# Mutating a minibinder against an AraC family ligand binding domain

The target is a bacterial AraC family ligand binding domain-containing protein.

Target sequence: MAPSPRIRIAPGTEGIERLEAHLHGQAFSPHRHDTYAIGITLAGVQRFRYRGTQQQCLPGQCHVLHPDELHDGGAGTDDGFGYRILYVDPALVQRALHGKPLPFVAQPVLDATRLRALGTGLRTARELWDFDAAIDDEVLRTEFAVAVAQLLANAATGQPQAPGSLELAGLTRVRDHI

Starting binder sequence: DIERIIEILEEKYPEAREVFKDPEKREKFKRILRKFLPFSKDPRRFVRNIHRIELILFFFIKNGGDVEFFFQ

Computed backbone of the complex, before any changes:
Amino acid sequence: MAPSPRIRIAPGTEGIERLEAHLHGQAFSPHRHDTYAIGITLAGVQRFRYRGTQQQCLPGQCHVLHPDELHDGGAGTDDGFGYRILYVDPALVQRALHGKPLPFVAQPVLDATRLRALGTGLRTARELWDFDAAIDDEVLRTEFAVAVAQLLANAATGQPQAPGSLELAGLTRVRDHI
Amino acid sequence: DIERIIEILEEKYPEAREVFKDPEKREKFKRILRKFLPFSKDPRRFVRNIHRIELILFFFIKNGGDVEFFFQ
């Protein structure tokens, strides 16, 4: 009998949610979020279908899912998988880009070598998923948003520009809230 | 009030209404919220808590209610 899925929710702030999940089997049917979803796999193998292709995320690899794009999620092995994920409001990212267009990340999985290269603004990119780090004042929140914007911009470098890039003006977060 | 939160979620999300027809799942979700509310002490907590409650609901529904939550 597989253990029940477990979710650990870390402190967040306006526009940023952080959680760690340990899941088994087909963990998610297809769904979408109105935020960026930026995760790192900690254990096992995560498989997901995204933009018409099957993706695989191994420990140490990061995945980037754009707002409002359909995806699923599940274990690639019987041992399940564990990951940490950030849900980040695209408006917060766009403010950190000073009004520049949101980057488009065409290849959603970044390997561990690529993540090391992306960590020049942070000592390692893995520090985005350090859930003991505070993000609850405006300076820390802004610094977090800048780091996320830098990760997205660097992840987009050298990738083909997809037609119909998602723009913040085409997303409305307000209508999804109570 | 936890019952009020459940009512809001049922009004907004038909999937929540379906899942909460099972009394065991409804009570389990209430227990999860009871753990969450002391965790959430931010003075702006209503708006921010609604977003987090919706995230908790998402994981709860997508796992058929077979999920454990911990608040750090």

All structures and binding effects here are computed, and would need experiments to confirm them.

## Trial 1

The binder takes I56P, F59G, N63E and F70L. In its fourth helix, I56 touches target I9, F59 lies against I7, L19 and F28, and N63 meets P5. F70, on the binder's strand, rests on target R6 and R8 and forms backbone hydrogen bonds with I7 and I9.

Benchmarked against the starting design, the variant ranks far lower for predicted binding. It cannot be placed reliably on the target. Proline and glycine both destabilize helices, a plausible cause, though the mutations are not separated. The start remains the working design.

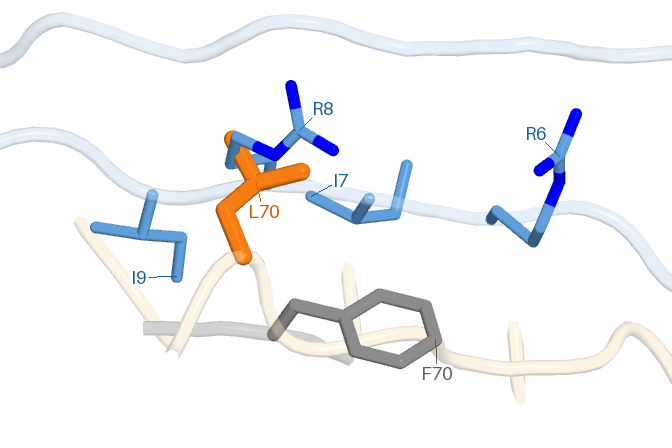
F70L beside target R6, I7, R8 and I9, with the old side chain gray, the new one orange and target residues blue. The close-ups each come from a single predicted structure, whose polar contacts are dashed; the text counts only contacts that most of the models share.

## Trial 2

Next come F39L, I56T, F69V and Q72R. F39, in the third helix, touches target P11, while I56 and the strand residue F69 share target I9, with F69 also covering I7. The terminal Q72 lies along target R8 and A10 and hydrogen bonds to D132 and the I9 backbone.

The variant's predicted grip is much looser than before, and it is dropped. No dependable pose emerges. Smaller side chains may leave the target's isoleucines poorly covered, and R72 might repel target R8.

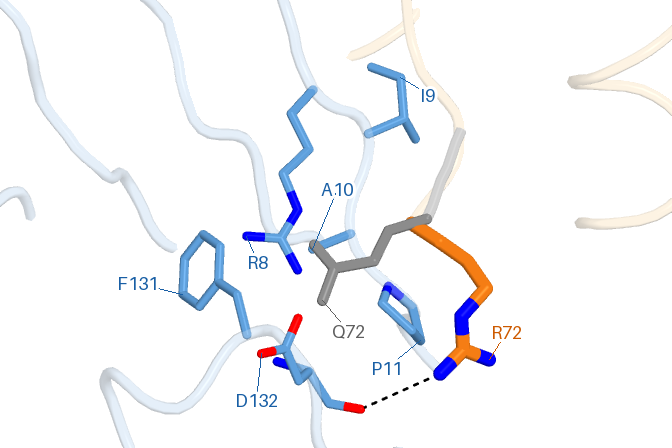
Q72R with target R8, I9, A10 and D132.

## Trial 3

R52N alone changes a binder loop arginine that lies against target E17 and forms a salt bridge with it.

The mutation is predicted to make the binder bind worse, so the arginine stays. The variant's position is uncertain. A short, neutral asparagine cannot replace the charge pair, on which this design seems to depend.

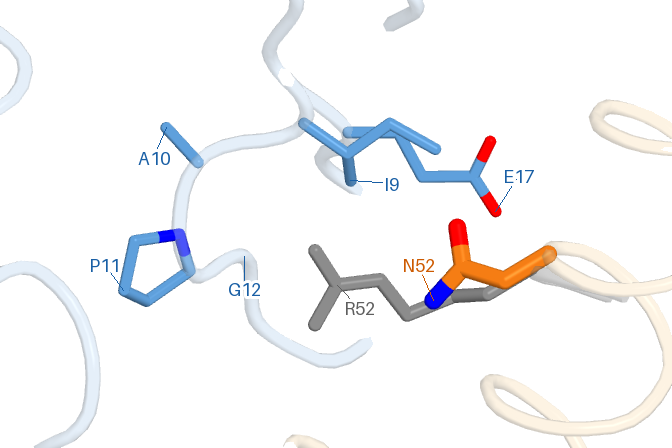
R52N with target I9, P11 and E17.

## Trial 4

R44E reverses the charge of a binder loop residue that has no lasting contact with the target.

Predicted affinity turns out lower, and the mutation is discarded. There is no trustworthy pose, and the contacts offer no explanation. Repulsion from nearby target E14 is one possibility.

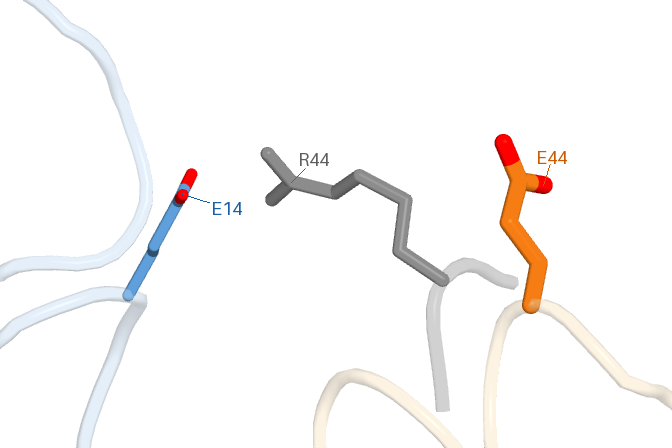
R44E and target E14.

## Trial 5

This trial combines F39Y, L55I, I56L and E68I. F39 and I56 touch target P11 and I9, respectively, and L55, in the fourth helix, sits against target E17, L19 and Y87. E68 pairs its backbone with target P5 and I7.

Against the working design, the variant ranks far lower for computed binding and is set aside. Its docking is unresolved. Swapping leucine and isoleucine looks mild, but moves a branch point and could spoil a close fit. No single mutation can be blamed.

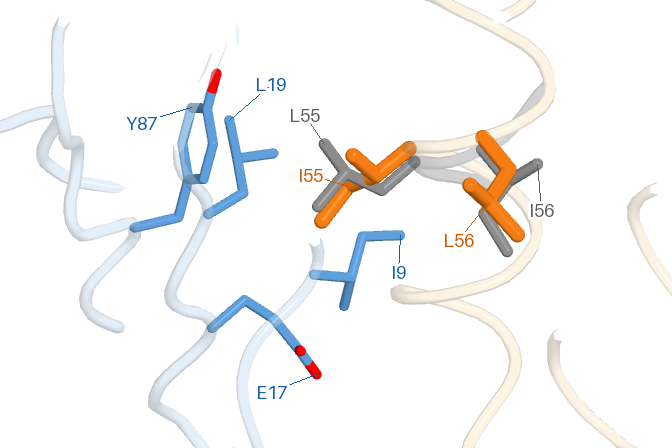
L55I and I56L with target I9, E17, L19 and Y87.

## Trial 6

The mutations are R52K, L55N, D66M and E68S. R52 supplies the salt bridge to target E17, beside L55's contacts with E17, L19 and Y87. The loop residue D66 hydrogen bonds to target S4, just before E68 begins the strand pairing.

The modelled grip is far looser, so none is kept. The variant finds no convincing position. Lysine preserves the charge, but methionine cannot reproduce aspartate's hydrogen bonding, and the losses may add up.

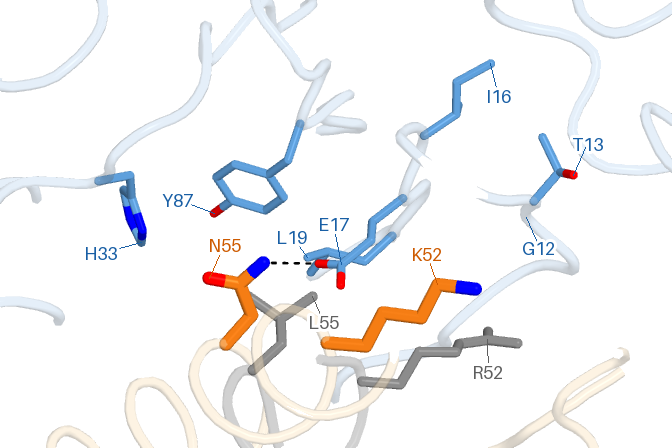
R52K and L55N with target E17, L19 and Y87.

## Trial 7

Here the binder receives H51S, I56M, V67I and F70E. H51 is a loop residue without a steady partner. I56 touches target I9, V67 touches P5, and F70 covers R6 and R8.

Together these are expected to make it bind worse, and the working design stands. The pose is too uncertain to interpret. Glutamate might seem a natural partner for the target's arginines, but any benefit is not evident in this combination.

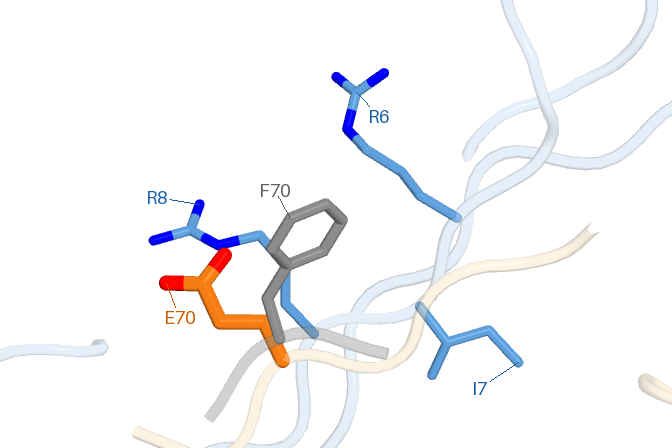
F70E with target R6, I7 and R8.

## Trial 8

K12M, H51F, N63D and F69A go in together. Neither K12, in the first helix, nor H51 holds a target contact. N63 meets target P5, and F69 covers I7 and I9.

Computed affinity comes out lower, and the set is rejected. With no reliable complex to inspect, I suspect the loss of F69's ring, since alanine covers much less hydrophobic surface.

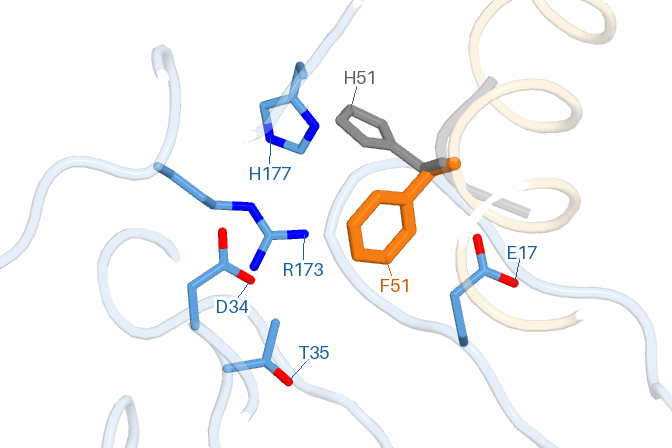
H51F with target E17, D34 and T35.

## Trial 9

F58L, F59A and K62A shorten side chains on the fourth helix, accompanied by Q72N. All three helix residues touch target F28. F58 also reaches H31 and H33, F59 reaches I7 and L19, and K62 hydrogen bonds to S29. Q72 contacts target R8, I9, A10 and D132.

The variant ranks about level with the working design for predicted binding and is not adopted. The binder shifts: L58 retains target F28 and H31, A59 retains F28, and A62 meets A27. N72 hydrogen bonds to target R8 and keeps the I9 backbone pairing.

Binder L55 leaves target E17 and L19, and F69 leaves I9, but binder F36 and F39 move onto I9, with F39 also reaching A10. The new contacts plausibly offset the lost ones.

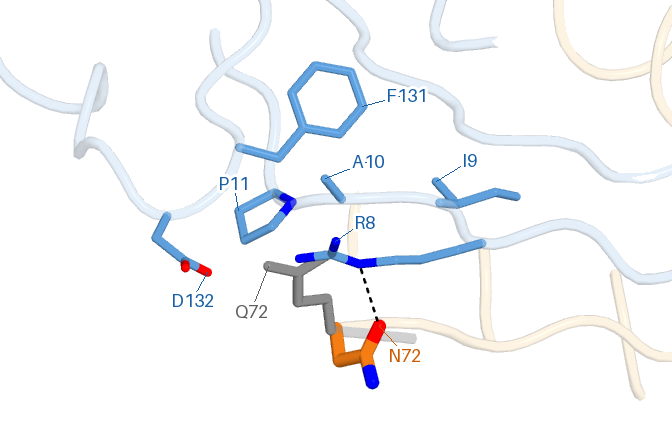
Q72N with target R8, I9, A10 and D132.

## Trial 10

F39M replaces the binder ring that rests on target P11 with a flexible hydrophobic chain.

The predicted grip is essentially no tighter or looser, and phenylalanine is retained. M39 makes no persistent target contact, which suggests that the P11 contact contributes little here.

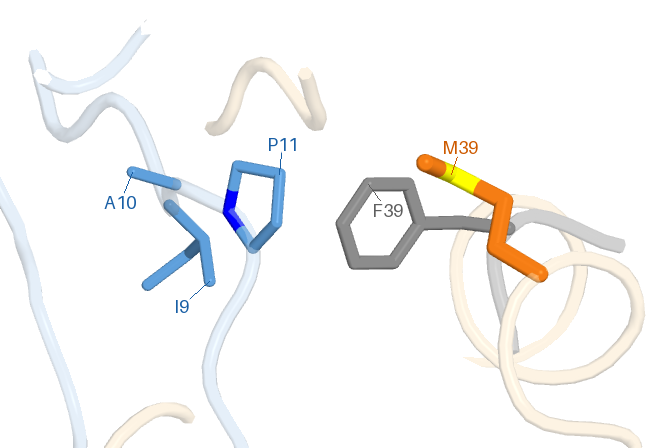
F39M with target I9, A10 and P11.

## Trial 11

H51S, R52N, E54D and L55T alter the start of the fourth helix and the preceding loop. H51 and E54 have no stable partners on the target. R52 and L55 both touch target E17, and L55 also reaches L19 and Y87.

The set is predicted to make binding worse and is not carried forward. The binder's placement is unclear. R52N was unfavorable alone in this same background, so the missing salt bridge may be explanation enough.

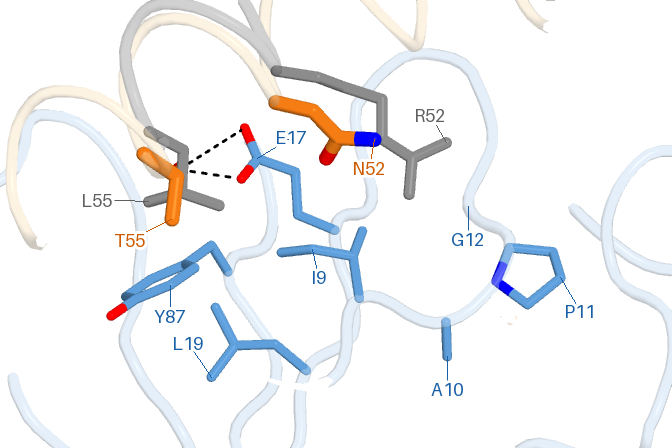
L55T and R52N with target E17, L19 and Y87.

## Trial 12

This variant carries R52M, L55D, V67I and F70K. R52 and L55 sit against target E17, V67 against P5, and F70 against R6 and R8.

Modelled affinity is lower, leaving the working design unchanged. No pose is well supported, but the charges look unfavorable. The salt bridge goes, while an aspartate would approach target E17 and a lysine the target's arginines.

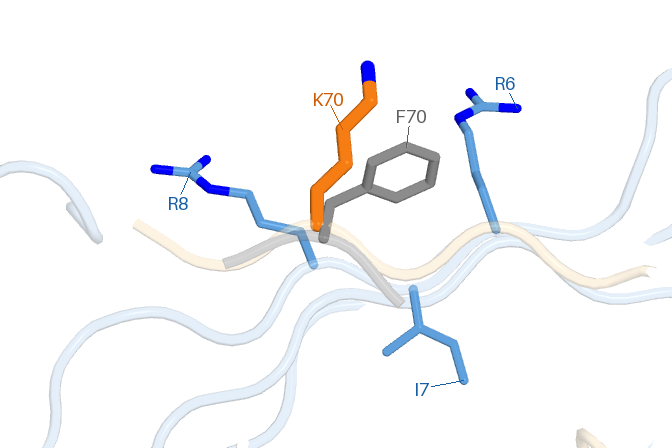
F70K with target R6, I7 and R8.

## Trial 13

F69G alone removes the binder side chain that lies over target I7 and I9.

Compared with the working design, it ranks far lower for predicted binding, so F69 stays. The variant has no credible docking. Glycine loses hydrophobic contact and probably loosens the strand. The poor results of the sets containing valine or alanine here also fit a need for a large side chain.

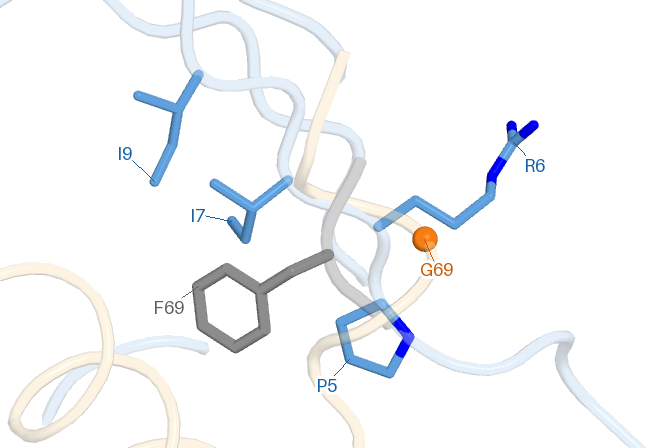
F69G with target P5, I7 and I9.

## Trial 14

The mutations are L9N, F39Y, L55I and F70T. Binder L9, in the first helix, has no regular target contact. F39 touches target P11, L55 touches E17, L19 and Y87, and F70 lies on R6 and R8.

The expected grip is about the same, and the working design is kept. N9 and Y39 hold no target contacts, and I55 keeps only Y87. Binder Q72 gains a hydrogen bond to the target's F131 backbone.

T70 loses the arginine contacts but preserves the backbone pairing with I7 and I9, perhaps because threonine suits strands. Tolerance of F39Y and L55I here casts suspicion on I56L or E68I in trial 5.

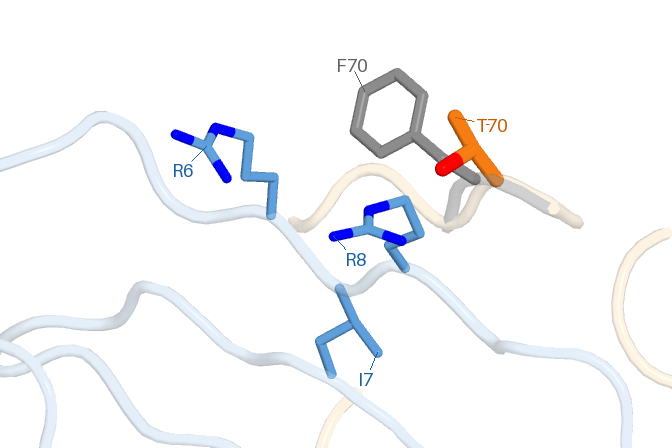
F70T with target R6, I7 and R8.

## Trial 15

H51S, L55T, N63Y and Q72N are combined. H51 has no steady partner, L55 touches target E17, L19 and Y87, and N63 touches P5. Q72 contacts target R8, I9, A10 and D132.

These are predicted to make the binder bind better, and the variant becomes the working design. Y63 keeps target P5, extends to L23 and H24, and hydrogen bonds to the H24 backbone. N72 bonds to target R8 and I9, while S51 and T55 make no lasting contact.

The pose shifts, bringing binder F39 onto target I9. Binder F59 trades target L19 for L23, and F58 trades H31 and H33 for H177. Tyrosine's broader reach is an attractive explanation, but N63Y is never tested alone.

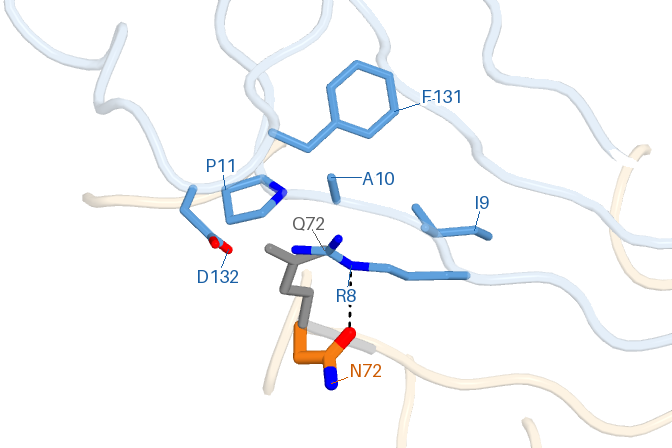
Q72N with target R8, I9, A10 and D132.

## Trial 16

R52N is tried on the new working design, where R52 still lies against target E17 and forms the salt bridge.

Predicted affinity turns out much higher, and the mutation is carried forward. N52 has no steady target contact, and binder F58 loses target H177, so the contact changes do not explain the gain.

In this model, the backbone of binder N49, I50 and S51 hydrogen bonds to target E17, as does the S51 side chain. Perhaps the shifted binder engages E17 better without a bulky arginine alongside. The contrast with trial 3 shows how strongly a mutation's effect depends on its background.

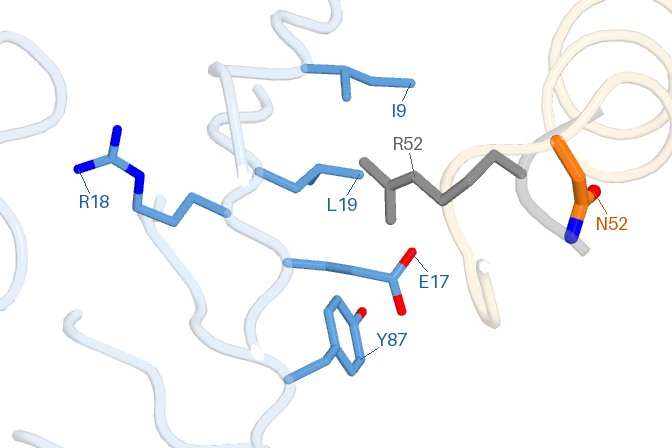
R52N with target E17, L19 and Y87.

## Trial 17

N49M changes a binder loop residue whose backbone hydrogen bonds to target E17.

Benchmarked against the working design, the variant ranks far lower for computed binding, and N49 is retained. M49 has no steady target contact, although binder R48 now touches target E17 and N72 rests against R8. Asparagine readily adopts turn conformations, so it may shape the loop for a backbone bond that methionine cannot sustain.

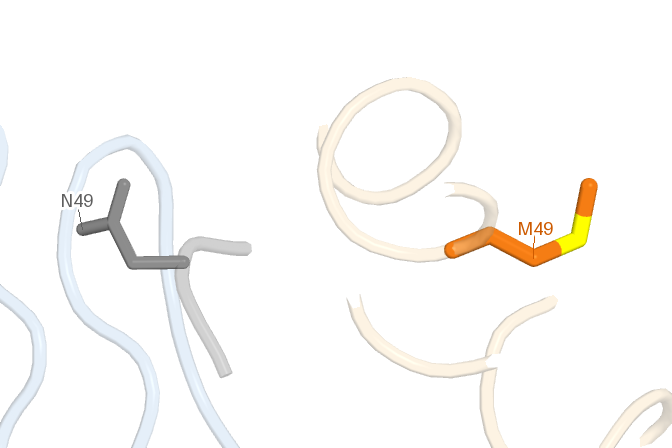
N49M, with no target residue near enough to be drawn.

## The final design and what the target wants

The best design comes from trial 16 and carries H51S, R52N, L55T, N63Y and Q72N. It is predicted to bind far better than the start, with a confidently modelled interface.

Final binder sequence: DIERIIEILEEKYPEAREVFKDPEKREKFKRILRKFLPFSKDPRRFVRNISNIETILFFFIKYGGDVEFFFN

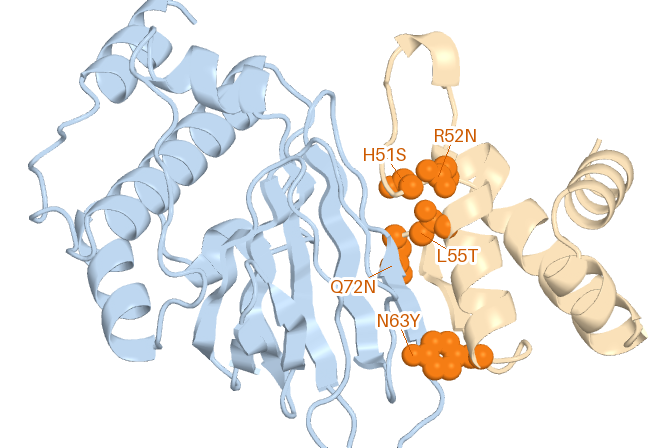
The final complex, with the target pale blue, the binder pale orange and the side chains that differ from the start as orange spheres.

The predictions favor a binder strand whose backbone, at positions 68, 70 and 72, pairs with target P5, I7 and I9. Large hydrophobic side chains cover the target's isoleucines: F69 and F59 on I7, and F71 and F39 on I9. Position 69 has the clearest case for bulk, whereas 39, 59 and 70 accept other residues in some earlier variants.

Around that strand, the favored design places Y63 against target P5, L23 and H24, with D66 hydrogen bonding to S4 and N72 to R8. Target E17 is met by backbone hydrogen bonds from binder residues 49 to 51, with asparagine preferred over methionine at 49. Position 52 favors arginine in the starting pose but asparagine in the shifted design.

The predictions argue against glycine at 69, methionine at 49 and glutamate at 44. More tentatively, they discourage helix breakers in the fourth helix and like charges facing target E17, R6 or R8.